# Designing an antibody Fv against a bacterial nucleotidyltransferase domain-containing protein

Target sequence: MVKTKTEIRSIIEDSIRYLRNKISISSAYLFGSYASGTAGAWSDIDLAVFSRDADKMKIEDKAKLASELRLRCHTEVELHIFPQRALKEARTTNFYGYILKTGKKVF

Starting Fv, with heavy (H:) and light (L:) chains each numbered sequentially: VH: QVQLVQSGAEVKKPGASVKVSCKASGYTFTSNLFHWVRQAPGQGLEWMGEIDFEIGITNYNEKFKSRVTMTRDTSTSTVYMELSSLRSEDTAVYYCARSYIFNVMALWGQGTTVTVSS VL: DIQMTQSPSSLSASVGDRVTITCRASQGVDFFTAWYQQKPGKAPKLLIYSDDRRFTGVPSRFSGSGSGTDFTFTISSLQPEDIATYYCQQEQNNVPTFGQGTKLEIK

Modelled complex:
Amino acid sequence: MVKTKTEIRSIIEDSIRYLRNKISISSAYLFGSYASGTAGAWSDIDLAVFSRDADKMKIEDKAKLASELRLRCHTEVELHIFPQRALKEARTTNFYGYILKTGKKVF
Amino acid sequence: QVQLVQSGAEVKKPGASVKVSCKASGYTFTSNLFHWVRQAPGQGLEWMGEIDFEIGITNYNEKFKSRVTMTRDTSTSTVYMELSSLRSEDTAVYYCARSYIFNVMALWGQGTTVTVSS
Amino acid sequence: DIQMTQSPSSLSASVGDRVTITCRASQGVDFFTAWYQQKPGKAPKLLIYSDDRRFTGVPSRFSGSGSGTDFTFTISSLQPEDIATYYCQQEQNNVPTFGQGTKLEIK
Repeated sequence: MVKTKTEIRSIIEDSIRYLRNKISISSAYLFGSYASGTAGAWSDIDLAVFSRDADKMKIEDKAKLASELRLRCHTEVELHIFPQRALKEARTTNFYGYILKTGKKVF
Repeated sequence: QVQLVQSGAEVKKPGASVKVSCKASGYTFTSNLFHWVRQAPGQGLEWMGEIDFEIGITNYNEKFKSRVTMTRDTSTSTVYMELSSLRSEDTAVYYCARSYIFNVMALWGQGTTVTVSS
Repeated sequence: DIQMTQSPSSLSASVGDRVTITCRASQGVDFFTAWYQQKPGKAPKLLIYSDDRRFTGVPSRFSGSGSGTDFTFTISSLQPEDIATYYCQQEQNNVPTFGQGTKLEIK
């Protein structure tokens, strides 16, 4: 079932509260189908987090944090952890540009 | 304890500029996004713009874009708002505010009164 | 740009009354709304965010609701200390806008 606006806000807030105890958060964006209003019953909640800590994290550390977040939220949150510098590297043709153009800043 | 402390009241002549400071102290649950909001006497709240404290990127209300500059000093935990070419209708209380989540303004400074008079 | 229109612009009520203030967005809302209280001579104070969530420390008599273009702020039992002007706030693409305010007085 498509999550309501209120459910999405609660999930995002809980995600941010949890994540900020684990990594620095410079900013965060909701993007993808829930940001564009095209979410279906099977859509993930796409959350991009820009962090000073991203370059220090191993792939397995990022995967572990994403799994812990899904367990905490009891839902399919798709966590994307990017370096803070990516905010300056955004272009209309790259993934960072897509997130910044189409997403909604939530933190 | 988290606080935003703003600089003191200012009296300016038309055509001058004013620069208001907002110093953040304490640990906070808020994001790095600071807003400036003004309120003319007897009027409502008017958003002027925002600055990301960490990376310095700004977003201004189109109404003020040609006259407003927002900056920050990371070494002193201070954000600034400068408004140029002042007019009498710029007489207002200027607030800084800091976002929590979803860019809502959870923490507010005490306000800075700017009076523009001939 | 989304304009936020509050109704009523002012109202007078007795202690213990249920008070309702509405805010209408000029177009459909994919974003969150917030409600602020401003007492005379003081900075605004966040009461409700994410449409219906009370901020930390806000008494349970304050609530928010709504969807689409119509949002409601309610004080279930008015208290003397609730004399203030109340503002709704809406964001679109990280550009917040405020309603014009509702001045609440106690009879």

All structures and outcomes here came from computational predictions of the binding interface, not from measurements.

## Around target Lys105, Leu87 and Arg9

Round 1 tried H:D52T/H:N103V/L:F32Y/L:N94H. H:Asp52 formed a salt bridge with the target's Lys105 (unprefixed residues are the target's), which L:Asn94 grazed. L:Phe32 lay against Lys5 and Arg9, and H:Asn103 had no stable partner. Once these mutations were made, the predicted interaction was severely undermined. No reliable binding geometry emerged. Losing the salt bridge may have mattered, but no mutation could be singled out.

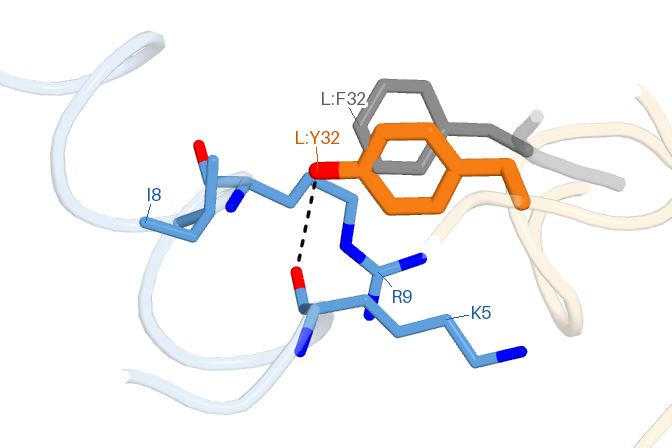
L:F32Y beside Lys5, Ile8 and Arg9, with the old side chain gray, the new one orange and target residues blue. Each close-up shows one of several predicted models, with close polar atoms joined by dashes; only those that persist from model to model count as bonds in the text.

Round 2 made H:I57L, in CDR-H2, where the isoleucine had no consistent target contact. With leucine, the modelled complex seemed more tightly bound, and it became the incumbent. H:Leu57 rested against Leu87, probably because branching farther from the backbone let it reach this hydrophobic neighbor.

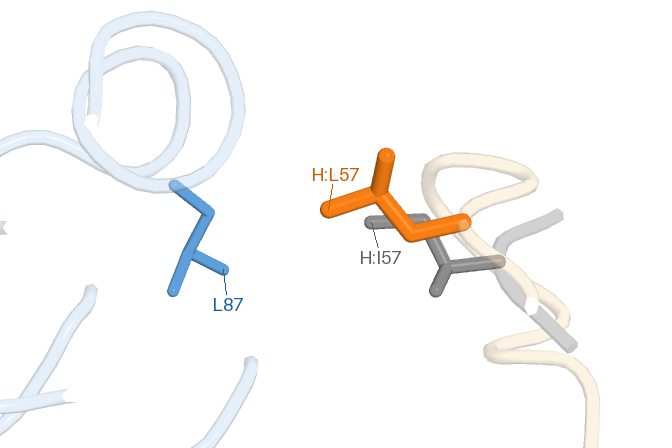
H:I57L beside target Leu87.

Round 3 tested H:N103D/L:S50E. H:Asn103 brushed Lys105, while L:Ser50 sat against Arg9 with a backbone hydrogen bond. The prediction flagged a large possible affinity loss, and the pair was dropped. The complex could not be modelled with confidence. Although both acids were near basic residues, glutamate may have been too bulky for the serine's space.

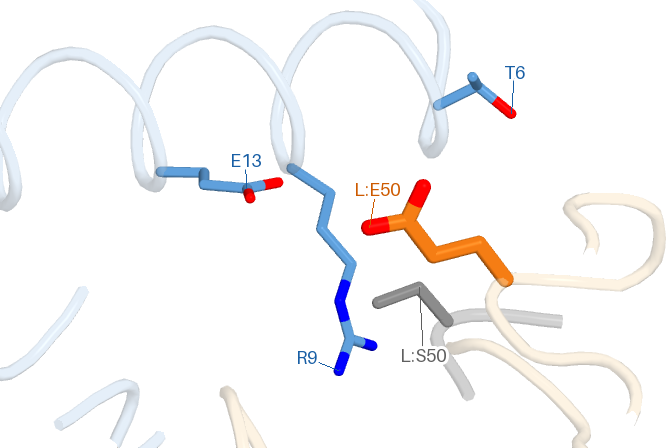
L:S50E beside target Thr6, Arg9 and Glu13.

Round 4 combined H:L33D/L:F32Y. H:Leu33 leaned on Lys105, and L:Phe32 on Lys5 and Arg9. The computed call on binding was favorable, and both were kept. H:Asp33 formed a salt bridge with Lys105, as did the unchanged H:Glu50, and H:Asn32 gained a hydrogen bond to Ser26's backbone. L:Tyr32 retained the packing and added hydrogen bonds to the Lys5 and Arg9 backbones. Either mutation could have helped, and the tyrosine alone seemed unlikely to explain round 1.

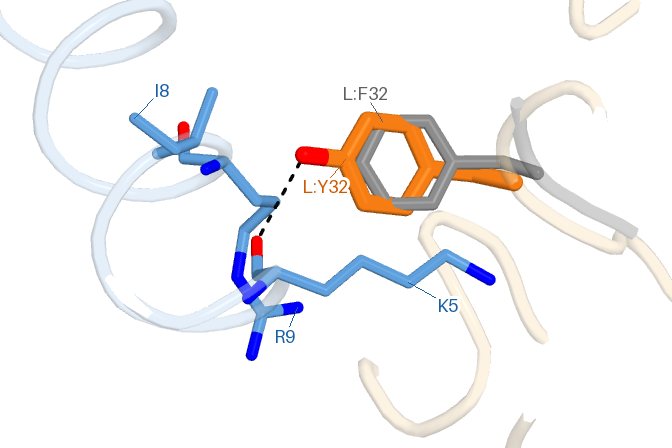
L:F32Y beside target Lys5, Ile8 and Arg9.

## The helix from Lys5 to Arg20

Round 5 introduced H:F53R/H:I55V/H:F102L/L:Y49K. H:Phe53 had no lasting contact, and H:Ile55 lay on Gln84, Leu87 and Lys88. H:Phe102, in CDR-H3, nestled against Arg9, Ile12 and Val106, sharing a backbone hydrogen bond with Val106. Framework residue L:Tyr49 touched and hydrogen-bonded Glu13. The variant's predicted affinity was higher, making it the incumbent.

H:Arg53 remained unengaged, H:Val55 kept the same partners, and H:Leu102 added Glu13 to the old contacts. L:Lys49 formed a salt bridge with Glu13, plausibly outweighing its proximity to Arg17 and the loss of H:Tyr100's hydrogen bond to Glu13, though its contribution was not isolated.

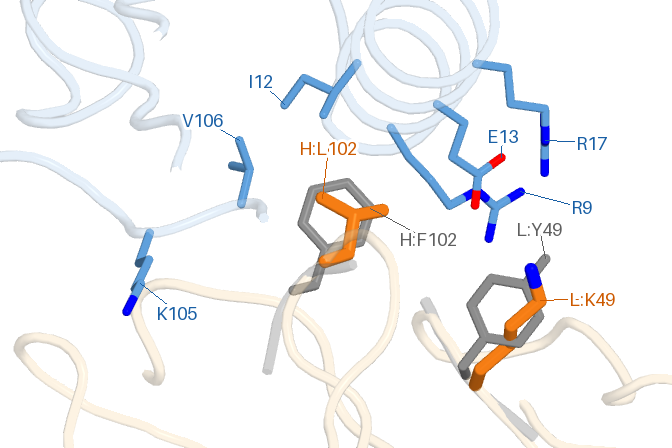
H:F102L/L:Y49K among target Arg9, Ile12, Glu13, Arg17 and Val106.

Round 6 tried H:T28Q/H:F29Y/L:Y32S/L:R53Y. H:Thr28 skimmed Arg20, which H:Phe29 bound through its backbone. L:Tyr32 held Lys5 and Arg9, and L:Arg53 lay against the like-charged Arg9. With these mutations in place, the predicted interaction was greatly weakened, so the incumbent stayed. H:Tyr29 kept the backbone bond, but H:Gln28 and L:Tyr53 found no partners. L:Ser32 hydrogen-bonded Lys104 instead of the helix, while L:Asp30 lost its Lys104 salt bridge and L:Phe31 its bond to Lys5. Removing the tyrosine ring probably unsettled CDR-L1.

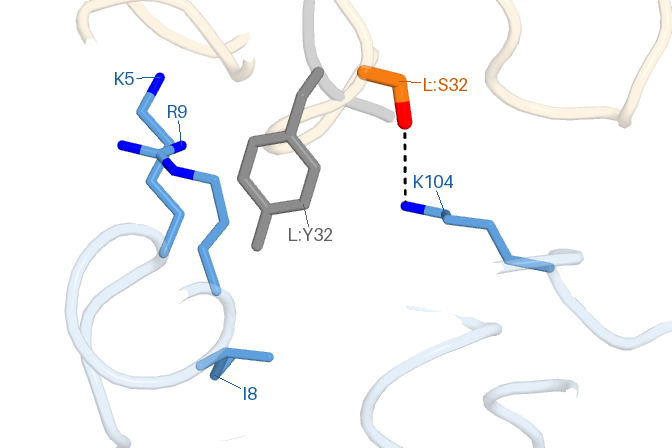
L:Y32S among target Lys5, Ile8, Arg9 and Lys104.

## The strands around Ser26 and Val106

Round 7 made H:S31T/H:D52Y/H:Y100W/L:R53T. H:Ser31 sat against Phe107, and L:Arg53 against Arg9. H:Asp52 now only grazed Ser26, while H:Tyr100 lightly touched Arg17, Arg20, Val106 and Phe107. The modelled complex seemed far more loosely bound and was set aside. With no dependable structure to inspect, crowding by the larger side chains was only a guess.

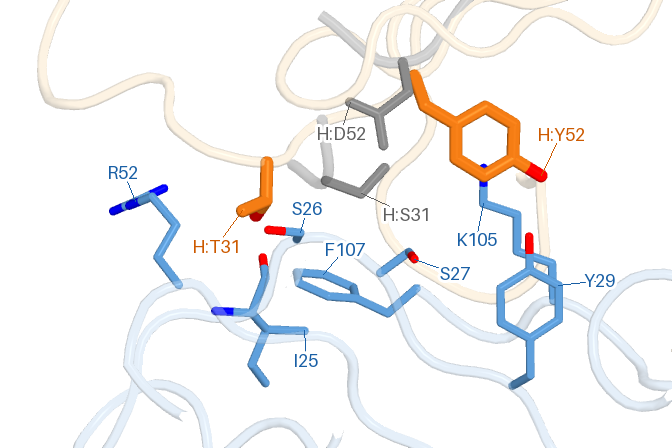
H:D52Y/H:S31T overlaid on the incumbent's pose, near target Ser26, Tyr29, Lys105 and Phe107.

Round 8 paired H:F34I/L:F31L. H:Phe34 made no regular target contact, while L:Phe31 covered Lys104 and Val106 and bound Lys5 through its backbone. The computed flag was a possible affinity loss, and neither was kept. L:Leu31 retained Lys5 and Lys104 but no longer reached Val106, suggesting that the ring's size mattered. H:Ile34 stayed out of contact but may have acted indirectly: H:Glu54 lost its Ser26 hydrogen bond, although H:Val55 gained one to Lys88.

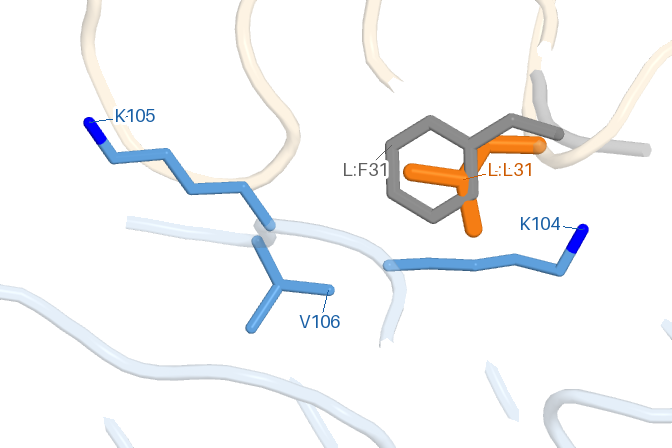
L:F31L beside target Lys104, Lys105 and Val106.

Round 9 tested H:T30F/H:D52N. H:Thr30 made glancing contact with Arg20 and Phe107, as H:Asp52 did with Ser26. The predicted effect on binding was favorable, giving a new incumbent. H:Asn52 hydrogen-bonded Ser26's backbone, and H:Phe30 just brushed Phe107. Nearby, H:Phe29 settled against Arg20 and H:Glu54 against Ser26. With other acids already serving Lys105, a neutral amide able to donate a hydrogen bond may have suited position 52 better.

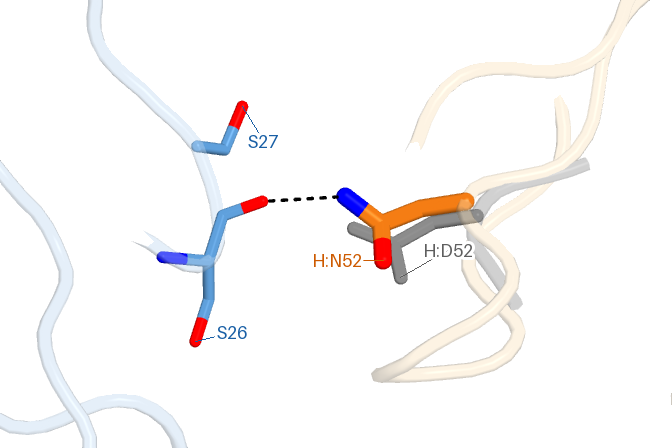
H:D52N beside target Ser26 and Ser27.

## CDR-H3 and the Leu87 patch

Round 10 introduced H:L57I/H:L102G. H:Leu57 rested on Leu87, and H:Leu102 filled the space among Arg9, Ile12, Glu13 and Val106. Predicted affinity was lower than the incumbent's, so both leucines stayed. H:Ile57 touched Leu87 this time, so reach alone may not explain round 2. H:Gly102 kept only the backbone bond to Val106, and H:Ile101 lost Ile16. New H:Tyr100 hydrogen bonds to Glu13 and Arg17 apparently could not offset the lost packing, though the isoleucine may have shared the blame.

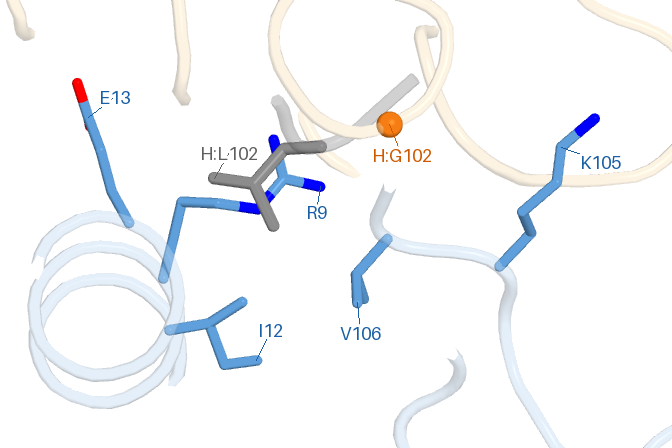
H:L102G among target Arg9, Ile12, Glu13 and Val106.

Round 11 tried H:L57M/H:Y100V, replacing the leucine on Leu87 and the tyrosine that skimmed Arg17, Arg20, Val106 and Phe107. After both changes, the predicted interaction was about as strong as before, and the incumbent stood. H:Met57 still lay on Leu87, H:Val100 grazed Phe107, and L:Asn94 gained contact with Lys104. Methionine seemed an adequate substitute, and the tyrosine had probably contributed little.

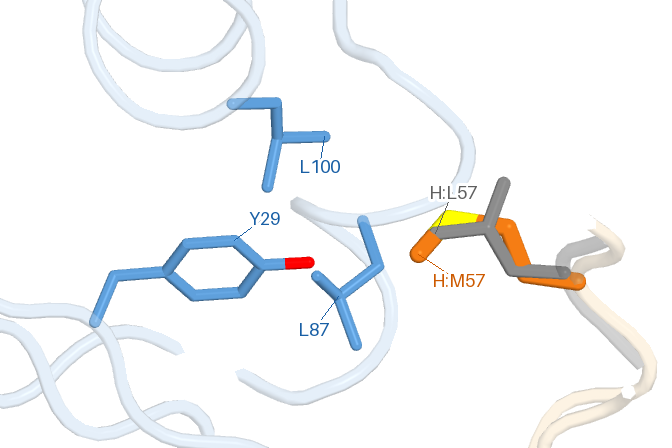
H:L57M near target Tyr29, Leu87 and Leu100.

## CDR-H1 and the light chain's charges

Round 12 made H:F30Y/L:D30G. H:Phe30 brushed Phe107, while L:Asp30 lay against Lys104 in a salt bridge. The modelled complex seemed about as tightly bound, and the incumbent remained. H:Tyr30 touched Arg20 and Phe107 only lightly, and L:Gly30 let go of Lys104. That salt bridge appeared dispensable, perhaps because water competes well for exposed charges.

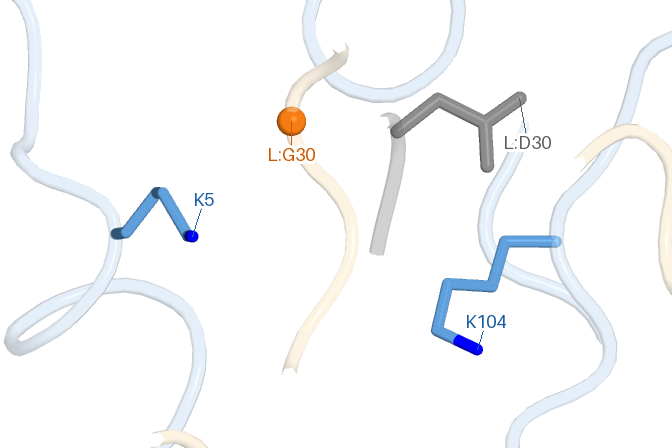
L:D30G near target Lys5 and Lys104.

Round 13 combined H:F29P/H:S31N/H:N52Q/H:N103A. H:Phe29 held Arg20 through packing and a backbone bond, H:Ser31 met Phe107, H:Asn52 bound Ser26's backbone, and H:Asn103 grazed Lys105 and Val106. The prediction flagged a possible drop in affinity, and the set was discarded. H:Pro29, H:Asn31 and H:Ala103 all lacked stable contacts. The longer H:Gln52 hydrogen-bonded Tyr29 and pressed on Lys105, which lost its salt bridge to H:Glu50. Both CDR-H1's release and this rearrangement could have contributed.

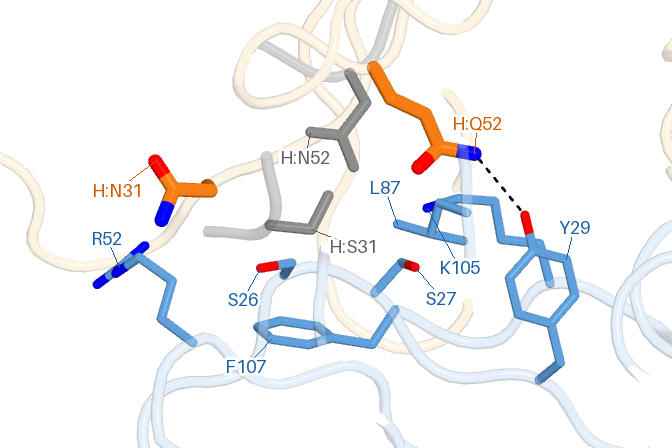
H:N52Q/H:S31N among target Ser26, Tyr29, Lys105 and Phe107.

Round 14 tested H:F29S/H:N32D. H:Phe29 gripped Arg20, and H:Asn32 hydrogen-bonded the Ile25 and Ser26 backbones. The computed call was strongly unfavorable, leaving the incumbent in place. No trustworthy arrangement was found. Serine offers little packing surface, and aspartate's charged side chain cannot donate to backbone carbonyls, so either might have unseated the loop.

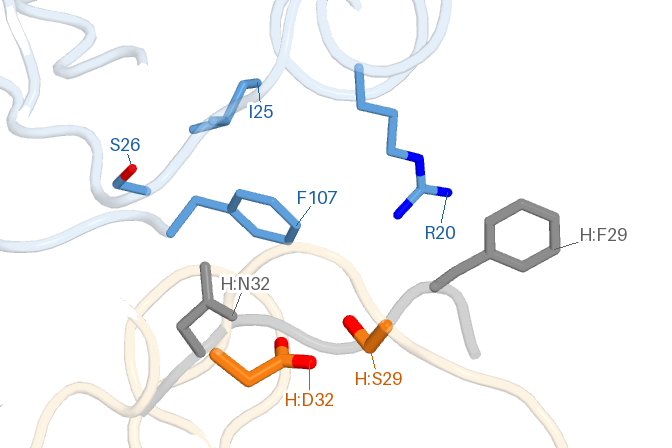
H:N32D/H:F29S overlaid on the incumbent's pose, near target Arg20, Ile25, Ser26 and Phe107.

Round 15 reversed a charge with L:R53E. L:Arg53 formed a salt bridge with Glu13 while lying against Arg9. Predicted affinity was similar to the incumbent's, and the arginine stayed. L:Glu53 bridged to Arg9 but sat close to Glu13, apparently trading one mix of attraction and repulsion for another.

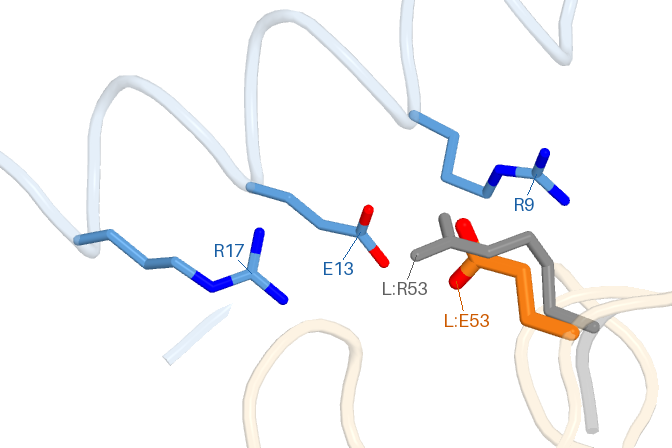
L:R53E beside target Arg9, Glu13 and Arg17.

## What this target wants

The best design came from round 9 and carried H:T30F/H:L33D/H:D52N/H:F53R/H:I55V/H:I57L/H:F102L/L:F32Y/L:Y49K. It had a confidently modelled interface and far better predicted binding than the start.

Final sequence: VH: QVQLVQSGAEVKKPGASVKVSCKASGYTFFSNDFHWVRQAPGQGLEWMGEINREVGLTNYNEKFKSRVTMTRDTSTSTVYMELSSLRSEDTAVYYCARSYILNVMALWGQGTTVTVSS VL: DIQMTQSPSSLSASVGDRVTITCRASQGVDFYTAWYQQKPGKAPKLLIKSDDRRFTGVPSRFSGSGSGTDFTFTISSLQPEDIATYYCQQEQNNVPTFGQGTKLEIK

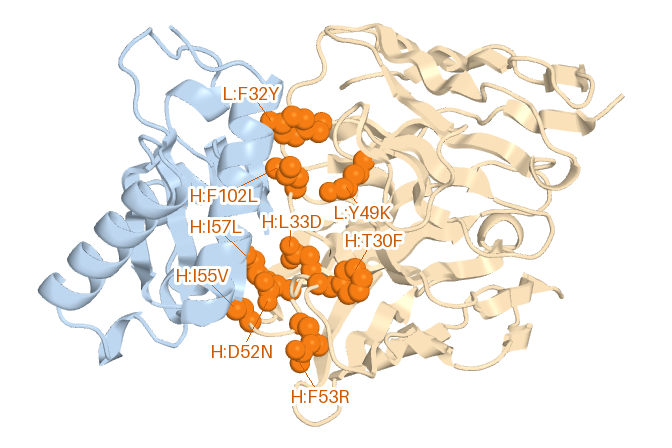
The final complex, with the target pale blue, the binder pale orange and side chains that differ from the start as orange spheres.

The predictions favored leucine, or possibly methionine, at H:57 against Leu87, the best-isolated gain. Other preferences were inferred from grouped mutations: a substantial hydrophobic side chain at H:102 between Ile12 and Val106, phenylalanine at L:31 over Val106, tyrosine at L:32 against Lys5 and Arg9, and a ring at H:29 on Arg20. Polar contacts were best served by acids at H:33 and H:50 for Lys105, lysine at L:49 for Glu13, and asparagines at H:32 and H:52 for the backbone around Ser26.

H:30, H:100, L:30 and L:53 appeared tolerant of some change. The predictions argued against stripping side-chain bulk from H:29, H:102, L:31 or L:32, enlarging H:52, or adding acids at H:32, H:103 or L:50 merely because basic residues lay nearby.